# Antibody mutations against a putative orphan protein of Pseudoalteromonas tunicata

Target, the putative orphan protein or possibly one domain of it: MKYVLALVAISIASYLYYQEMKIEQAKEQYSLLLQKLDSTKVNTLEIKNALSLKLQVSCNEAQEQLLNQGSTKEECLSYYQSFNQECLDKVFRLAPIELSSKSEFMDYAKRYQRCILPIDLANISATFL

Starting antibody Fv, each chain numbered sequentially: VH: QVQLQESGAEVMKPGASVKISCKATGYDFTDDDIEWMKQRPGGGLEYIGEIEPGIDDPYYNEKFKGKATFTADTSSNTAYMQLSSLTSEDSAVYYCARKYNRVSYWGQGTTLTVSS VL: DIELTQSPATLSVTPGDSVSLSCRASQSINNFVHWYQQKSHEPPRLLIKYSNKLESGIPSRFSGSGSGTDFTLSINSVETEDFGMYFCGQNYNLLMTFGGGTKLEIK

Predicted starting complex, target first:
Amino acid sequence: MKYVLALVAISIASYLYYQEMKIEQAKEQYSLLLQKLDSTKVNTLEIKNALSLKLQVSCNEAQEQLLNQGSTKEECLSYYQSFNQECLDKVFRLAPIELSSKSEFMDYAKRYQRCILPIDLANISATFL
Amino acid sequence: QVQLQESGAEVMKPGASVKISCKATGYDFTDDDIEWMKQRPGGGLEYIGEIEPGIDDPYYNEKFKGKATFTADTSSNTAYMQLSSLTSEDSAVYYCARKYNRVSYWGQGTTLTVSS
Amino acid sequence: DIELTQSPATLSVTPGDSVSLSCRASQSINNFVHWYQQKSHEPPRLLIKYSNKLESGIPSRFSGSGSGTDFTLSINSVETEDFGMYFCGQNYNLLMTFGGGTKLEIK
């Protein structure tokens, strides 16, 4: 009995550590993309992938803020899962093949986020991307 | 405070064209799409389409392609819908709305009457 | 197209009654349904957003529920100012659609 409970606890802890590592890696990748925009052109596909990953990570990290607004991270992730592709297609329909301006990137990020997230989440989602 | 102010009522003859305006105040006009809706007598509501004003990117309900044309003027914070080749079927109240995070916030409406 | 079916078409009640209005979607739309009230010669007014979230300034006698395909607007103790048309609308995808409406009228 007690050894089975210990193994379950170890497994849960390992899973949580792995998830935290993935979150930190995604945040670093996003920061490097932003720095890259200051100096080189970045392919719009790379930008779409970075926005998708960063929003997903932001939902995962914002549980307390989401609860304060009457939502949960599960609800945030469900909007992401439901609308990510539609909103990428809409927001980037007229985008050039490459972006080289952080300002231009932030305009796309803002439009993308507003396309996916409900109004109540907008008050805290300004910090997601 | 956020406000959408539409142009005044119009009476038109069949075959003419009309341009309805929607002036936005109280928010950054380029942040949110402007939607257009039709409400015929009897109350039914139809979505005509929307425009993303900052990049002049319209989307049309297939039923209204060729009938409606959207434009936007960011210098005056005003969206426009032009209806062409008017018929009596175009007699309705037309609303613009701000799409804020997938929720619509409506203007006061413009009544269009098309009669011989 | 996502079809929204509202029922009943007309609901006749006495002030003080509690009522429920139905909106059914032809496919799952999560919670992306919004409820609007429209009085004669007025634009639609947002009451409930995302199925169950009360819009600021709307009386607490209004509430919403449902997820997926079946949605309900409830009015607890109807007041004389509540008579009019009620529409549900969805913006789950770009092609927005609306229900046919429910007329709330005095008995």

All structures and effects on binding are computed rather than measured, and may be mistaken.

## CDR-H3 and the light-chain loops

The mutant H:N101R/L:N30M/L:L94N is strongly favored by the calculation over the starting antibody. (H: and L: mark the antibody's heavy and light chains; unprefixed residues are the target's.) In CDR-H3, H:N101 lies against P118 and I119 and hydrogen-bonds to the L117 backbone. The longer arginine keeps these contacts, adds hydrogen bonds to the P118 backbone and S125, and rests against R114 despite their shared charge.

In CDR-L1, L:M30 trades a hydrogen bond to S82 for packing against S78 and Y79, while L:N94 in CDR-L3 gives up the leucine's contact with K90. The gain plausibly comes from the two longer side chains covering more target surface. All three mutations enter the parent sequence, against which subsequent mutants are compared.

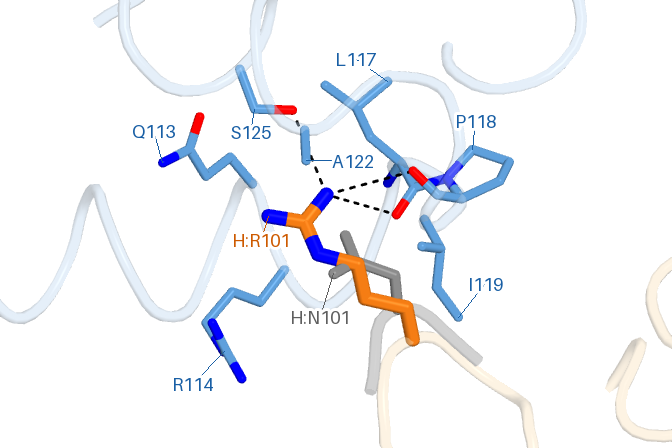
H:N101R beside R114, L117, P118, I119 and S125, with the old side chain gray, the new one orange and target residues blue. Throughout, dashed lines are the polar contacts of just the one model drawn; the text follows the consensus of the predictions, so the two can differ.

H:Y100R/L:F32D underperforms in silico, so the parent sequence stays. H:R100 gains a salt bridge to D120 but loses the tyrosine's packing against R114 and I119. L:D32 only grazes Y79 and F83, where the phenylalanine fitted closely, and the salt bridge from H:R102 to E86 disappears. Charged groups seem to be poor substitutes for these nonpolar contacts.

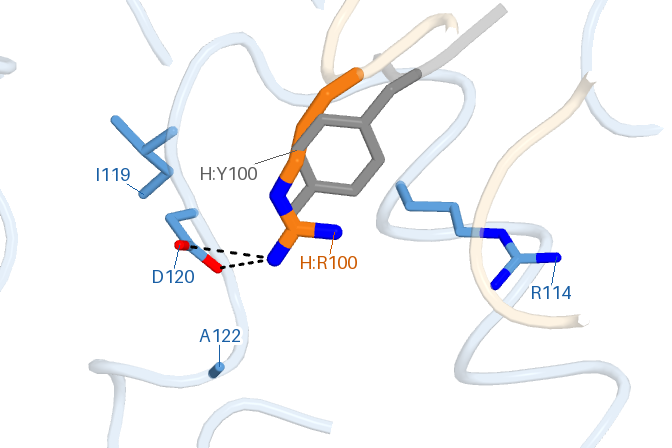
H:Y100R with target residues R114, I119, D120 and A122.

With L:N31P/L:Y50L/L:N94E, the predicted stability is essentially unchanged, and the mutations are not kept. Proline removes a hydrogen bond to Y79, and L:E94 scarcely reaches K90. In CDR-L2, L:L50 loses the tyrosine's hydrogen bond to the I119 backbone but still covers P118 and I119 and now meets D120. That retained packing may help offset the lost bonds.

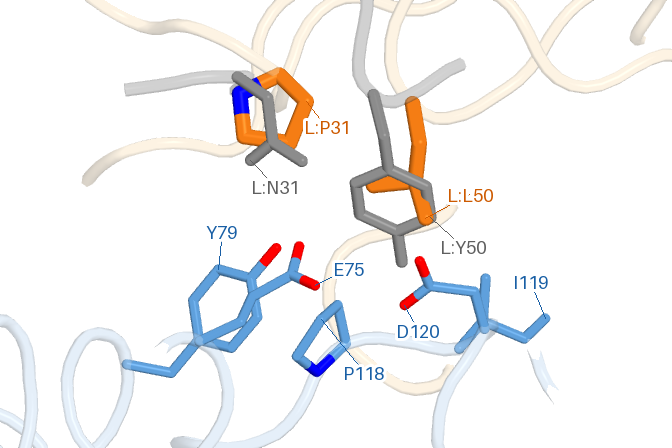
L:Y50L and L:N31P near Y79, P118, I119 and D120.

H:D57Q/L:F32H/L:Y50W is predicted to destabilize the complex greatly. Neutral H:Q57 in CDR-H2 loses the aspartate's salt bridge to R93 and its contact with L94. L:H32 keeps F83 but releases Y79, while the bulky L:W50 meets Y79, F83 and P118 and leaves I119. The antibody shifts on the target and several heavy-chain salt bridges change partners, making it hard to blame any one mutation.

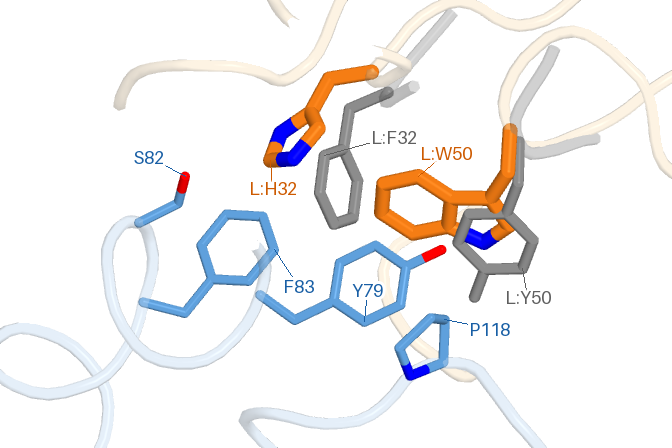
L:F32H and L:Y50W near Y79, F83 and P118, with the old antibody laid onto the new pose.

## Around R114 and the L117–I119 loop

The calculation disfavors H:R101N/L:S51A. Position L:51 makes no lasting target contact as either residue, so this mutant comes close to testing H:101 alone. Asparagine still touches R114, P118 and I119 and bonds to the L117 backbone, but the hydrogen bonds to the P118 backbone and S125 are gone. Arginine's reach therefore appears to be worth the nearby positive charge of R114.

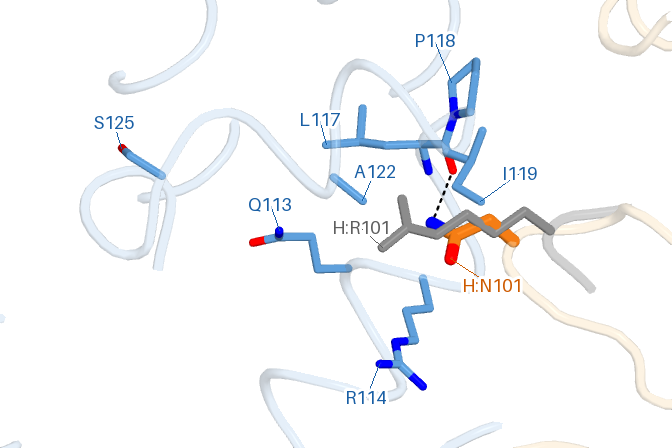
H:R101N among R114, L117, P118, I119 and S125.

H:Y100R/H:R101Q/L:M30N underperforms by a wide margin in silico, and the pose shifts. H:R100 keeps contact with I119, but replaces packing against R114 with a likely repulsion. H:Q101 bonds to the L117 and I119 backbone without reaching S125. L:N30 loses the methionine's hold on S78 and Y79, so both chains give up contacts at once.

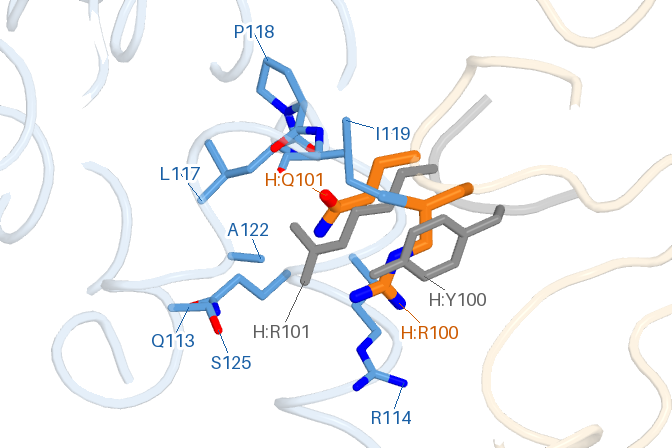
H:R101Q and H:Y100R near R114, L117, P118, I119 and S125.

## The Y79–F83 helix face and its neighbors

H:Y100R/L:M30W/L:Y92H is disfavored by the calculation. Here H:R100 finds no steady partner. L:W30 touches S78 but not Y79, and L:H92 in CDR-L3 only brushes F83, which the tyrosine lay against. A new salt bridge from H:R101 to D120 apparently cannot make up for the thinner packing. The tryptophan also shows that a larger side chain need not make more contact than a flexible one.

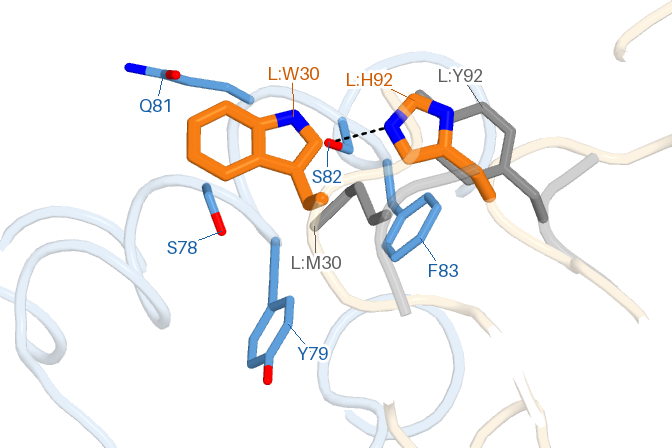
L:M30W and L:Y92H along the helix bearing S78, Y79, S82 and F83.

A large destabilization is predicted for H:D57N/L:F32Y, although both mutations look conservative. H:N57 reduces the R93 salt bridge to a hydrogen bond and loses L94. L:Y32 retains the phenylalanine's contacts with Y79 and F83. The missing charge is the more visible explanation, but the added hydroxyl may also sit badly in nonpolar surroundings.

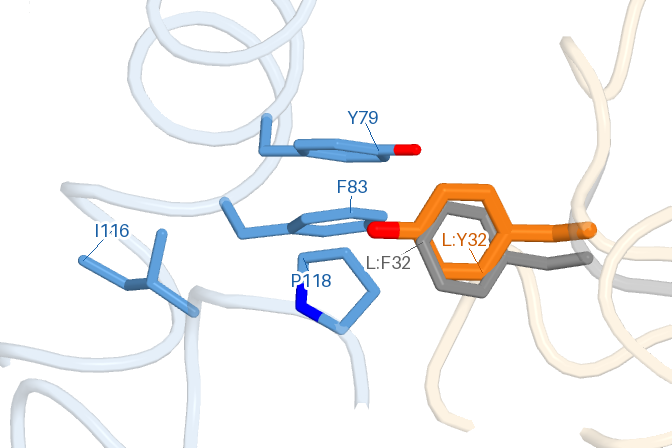
L:F32Y with Y79, F83, I116 and P118.

H:P58S/L:Y92A also underperforms in silico. Position H:58 is at the fringe of R93 before and after, whereas alanine at L:92 removes the ring that rested on F83. Losing that aromatic contact is the likelier cost, though replacing proline could also loosen CDR-H2.

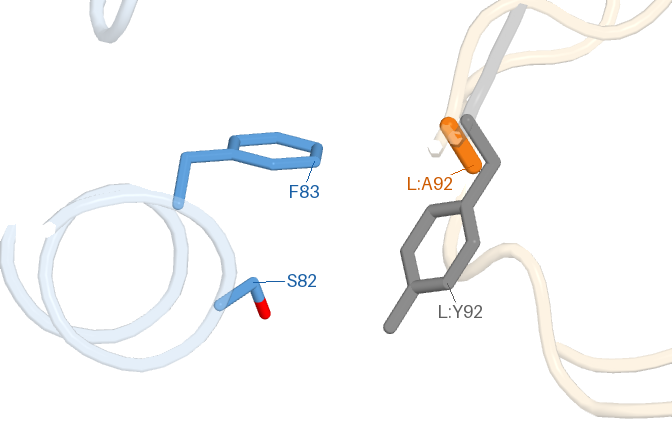
L:Y92A beside S82 and F83.

## The CDR-H3 contacts and the adjoining CDR1 loops

H:Y100L/H:R102G is heavily disfavored, and the calculation yields no reliable binding arrangement. In the parent sequence, H:Y100 covers R114 and I119, while H:R102 lies against F83, forms a salt bridge with E86 and hydrogen-bonds to the C115 backbone. Glycine can supply none of the arginine's side-chain interactions and makes the loop more flexible. This suggests that H:R102 is an anchor, although the leucine may share the responsibility.

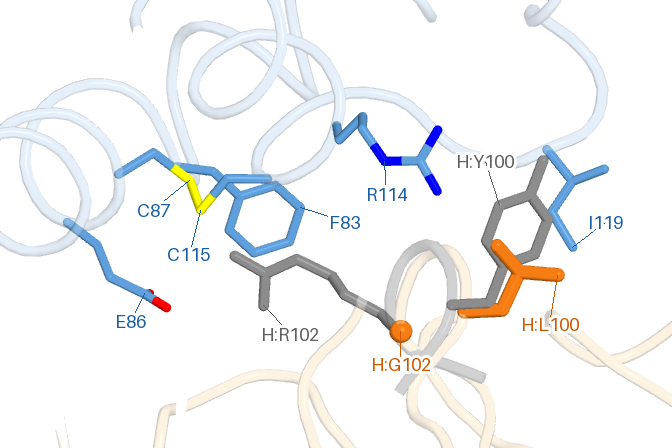
H:R102G and H:Y100L near F83, E86, R114, C115 and I119, with the mutant laid onto the parent's pose.

H:Y100K/L:M30N/L:N93D is predicted to destabilize the complex. H:K100 has no persistent target contact, and H:D32 loses its salt bridge to R114. L:N30 offers a hydrogen bond to S78 in place of the methionine's packing, while L:D93, previously out of contact, comes marginally near the like-charged E86. Once more, a positive residue at H:100 fails to reproduce the tyrosine's fit.

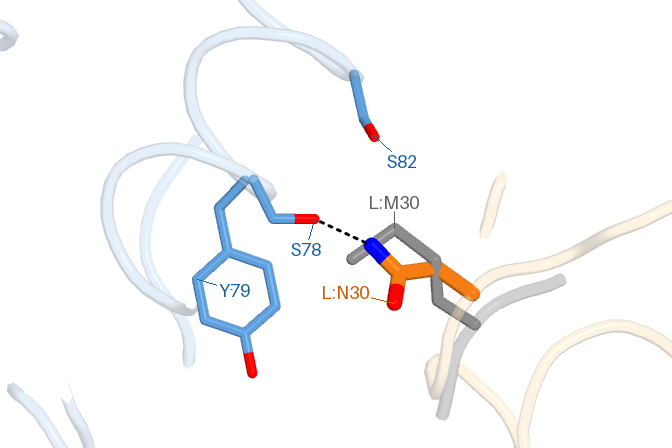
L:M30N next to S78, Y79 and S82.

The parent sequence outperforms H:D32Y/L:Y50F in silico. H:Y32 in CDR-H1 gives up the R114 salt bridge without finding another partner, though H:D31 takes up that bridge. L:F50 keeps P118 but loses both packing and a backbone hydrogen bond at I119. Since the leucine mutant lacked that bond and held level, the hydroxyl alone is unlikely to explain the decline.

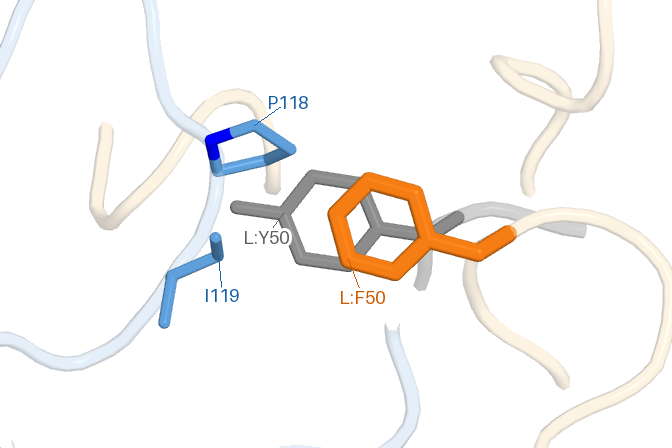
L:Y50F beside P118 and I119.

## CDR-H2 and the target's basic residues

H:G54L/H:S104T is predicted to stabilize the complex and becomes the parent sequence. Glycine at H:54 makes no steady contact, whereas leucine reaches D107 and R111. Position H:104 stays away from the target in both forms. The leucine is thus the probable source of the gain, since a nonpolar side chain can lie along an arginine's hydrocarbon stem while leaving its charged tip free for a salt bridge.

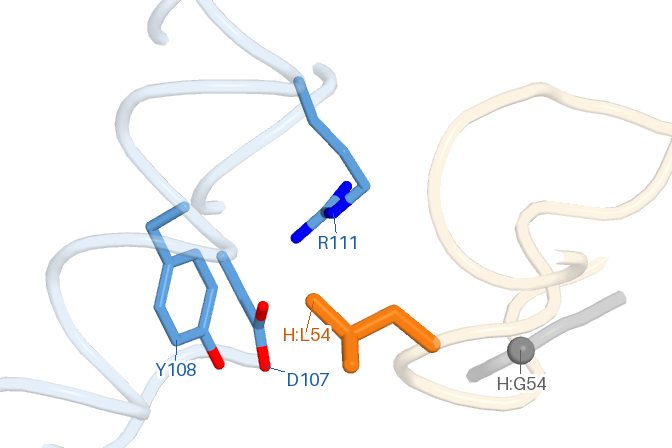
H:G54L with D107, Y108 and R111.

The calculation favors H:I55F/L:F32V over this new parent sequence, and both mutations are carried forward. At H:55, isoleucine's contact with L94 gives way to a ring resting against Y108. The smaller L:V32 keeps F83 and releases Y79, while L:M30 gains contacts with S78 and F83 and L:N31 settles against Y79. Valine may preserve a nonpolar surface while making room for its neighbors, but its contribution cannot be separated from that of the new aromatic pair.

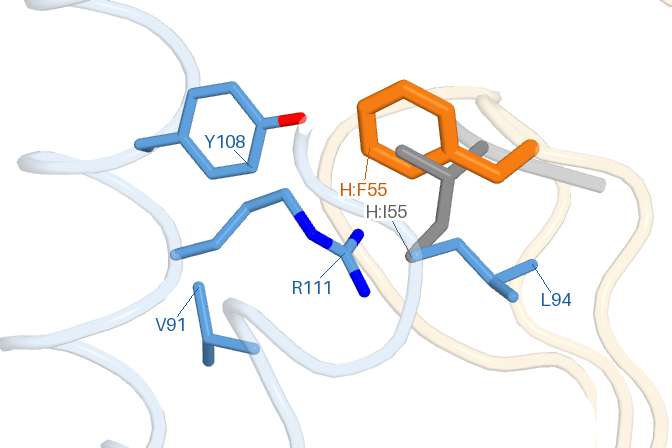
H:I55F among V91, L94, Y108 and R111.

H:T30S/H:D33Y/H:R102I is strongly disfavored by the calculation, with no dependable placement on the target. H:T30 has only a glancing contact with R111, but the other mutations remove the charges behind two salt bridges, H:D33 to K90 and H:R102 to E86. Isoleucine also has no side-chain donor for the C115 backbone. These losses probably matter most, and the mutant is not kept.

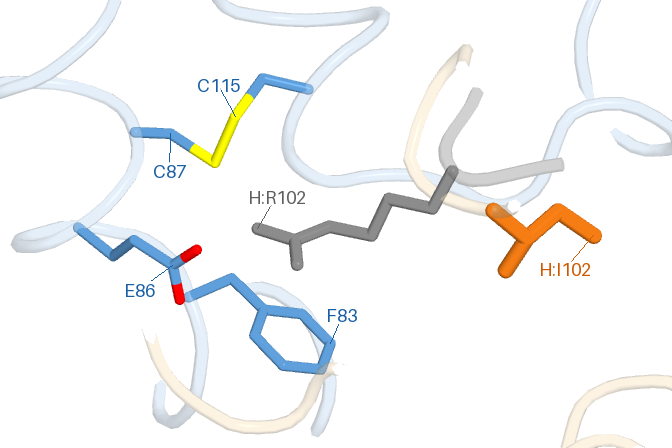
H:R102I near F83, E86, C87 and C115.

## The assembled interface

The best design carries H:G54L/H:I55F/H:N101R/H:S104T and L:N30M/L:F32V/L:L94N, and it far outperforms the starting antibody in silico.

Its sequence is: VH: QVQLQESGAEVMKPGASVKISCKATGYDFTDDDIEWMKQRPGGGLEYIGEIEPLFDDPYYNEKFKGKATFTADTSSNTAYMQLSSLTSEDSAVYYCARKYRRVTYWGQGTTLTVSS VL: DIELTQSPATLSVTPGDSVSLSCRASQSIMNVVHWYQQKSHEPPRLLIKYSNKLESGIPSRFSGSGSGTDFTLSINSVETEDFGMYFCGQNYNNLMTFGGGTKLEIK

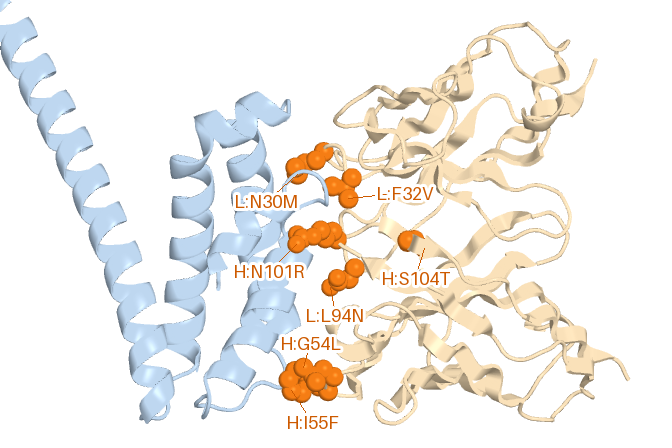
The final complex, with the target pale blue, the antibody pale orange and side chains that differ from the start as orange spheres.

The predictions favor acidic heavy-chain residues facing the target's basic ones: H:D31 at K110, H:D32 at R114, H:D33 and H:E50 at K90, H:E52 at R111, and H:D57 at R93. Beside these, they favor nonpolar bulk, with H:L54 on R111 and H:F55 on Y108.

In CDR-H3, the preferred pattern is a tyrosine at H:100 against R114 and I119, a long hydrogen-bond donor at H:101 along the L117–I119 loop, and an arginine at H:102 joining F83, E86 and the C115 backbone. On the light chain, the Y79–F83 face is best served in the models by flexible L:M30, compact nonpolar L:V32 and aromatic L:Y92. Position L:50 covers P118 with tyrosine or, apparently, leucine, and L:K53 pairs with D120.

The calculations argue against neutralizing H:D57, replacing H:R102, shortening H:R101, placing a positive charge at H:100, putting polar side chains at L:32, or removing the tyrosine at L:92. Because the mutations come in groups, these preferences are inferences, and they are firmest where a position follows the same trend in several mutants.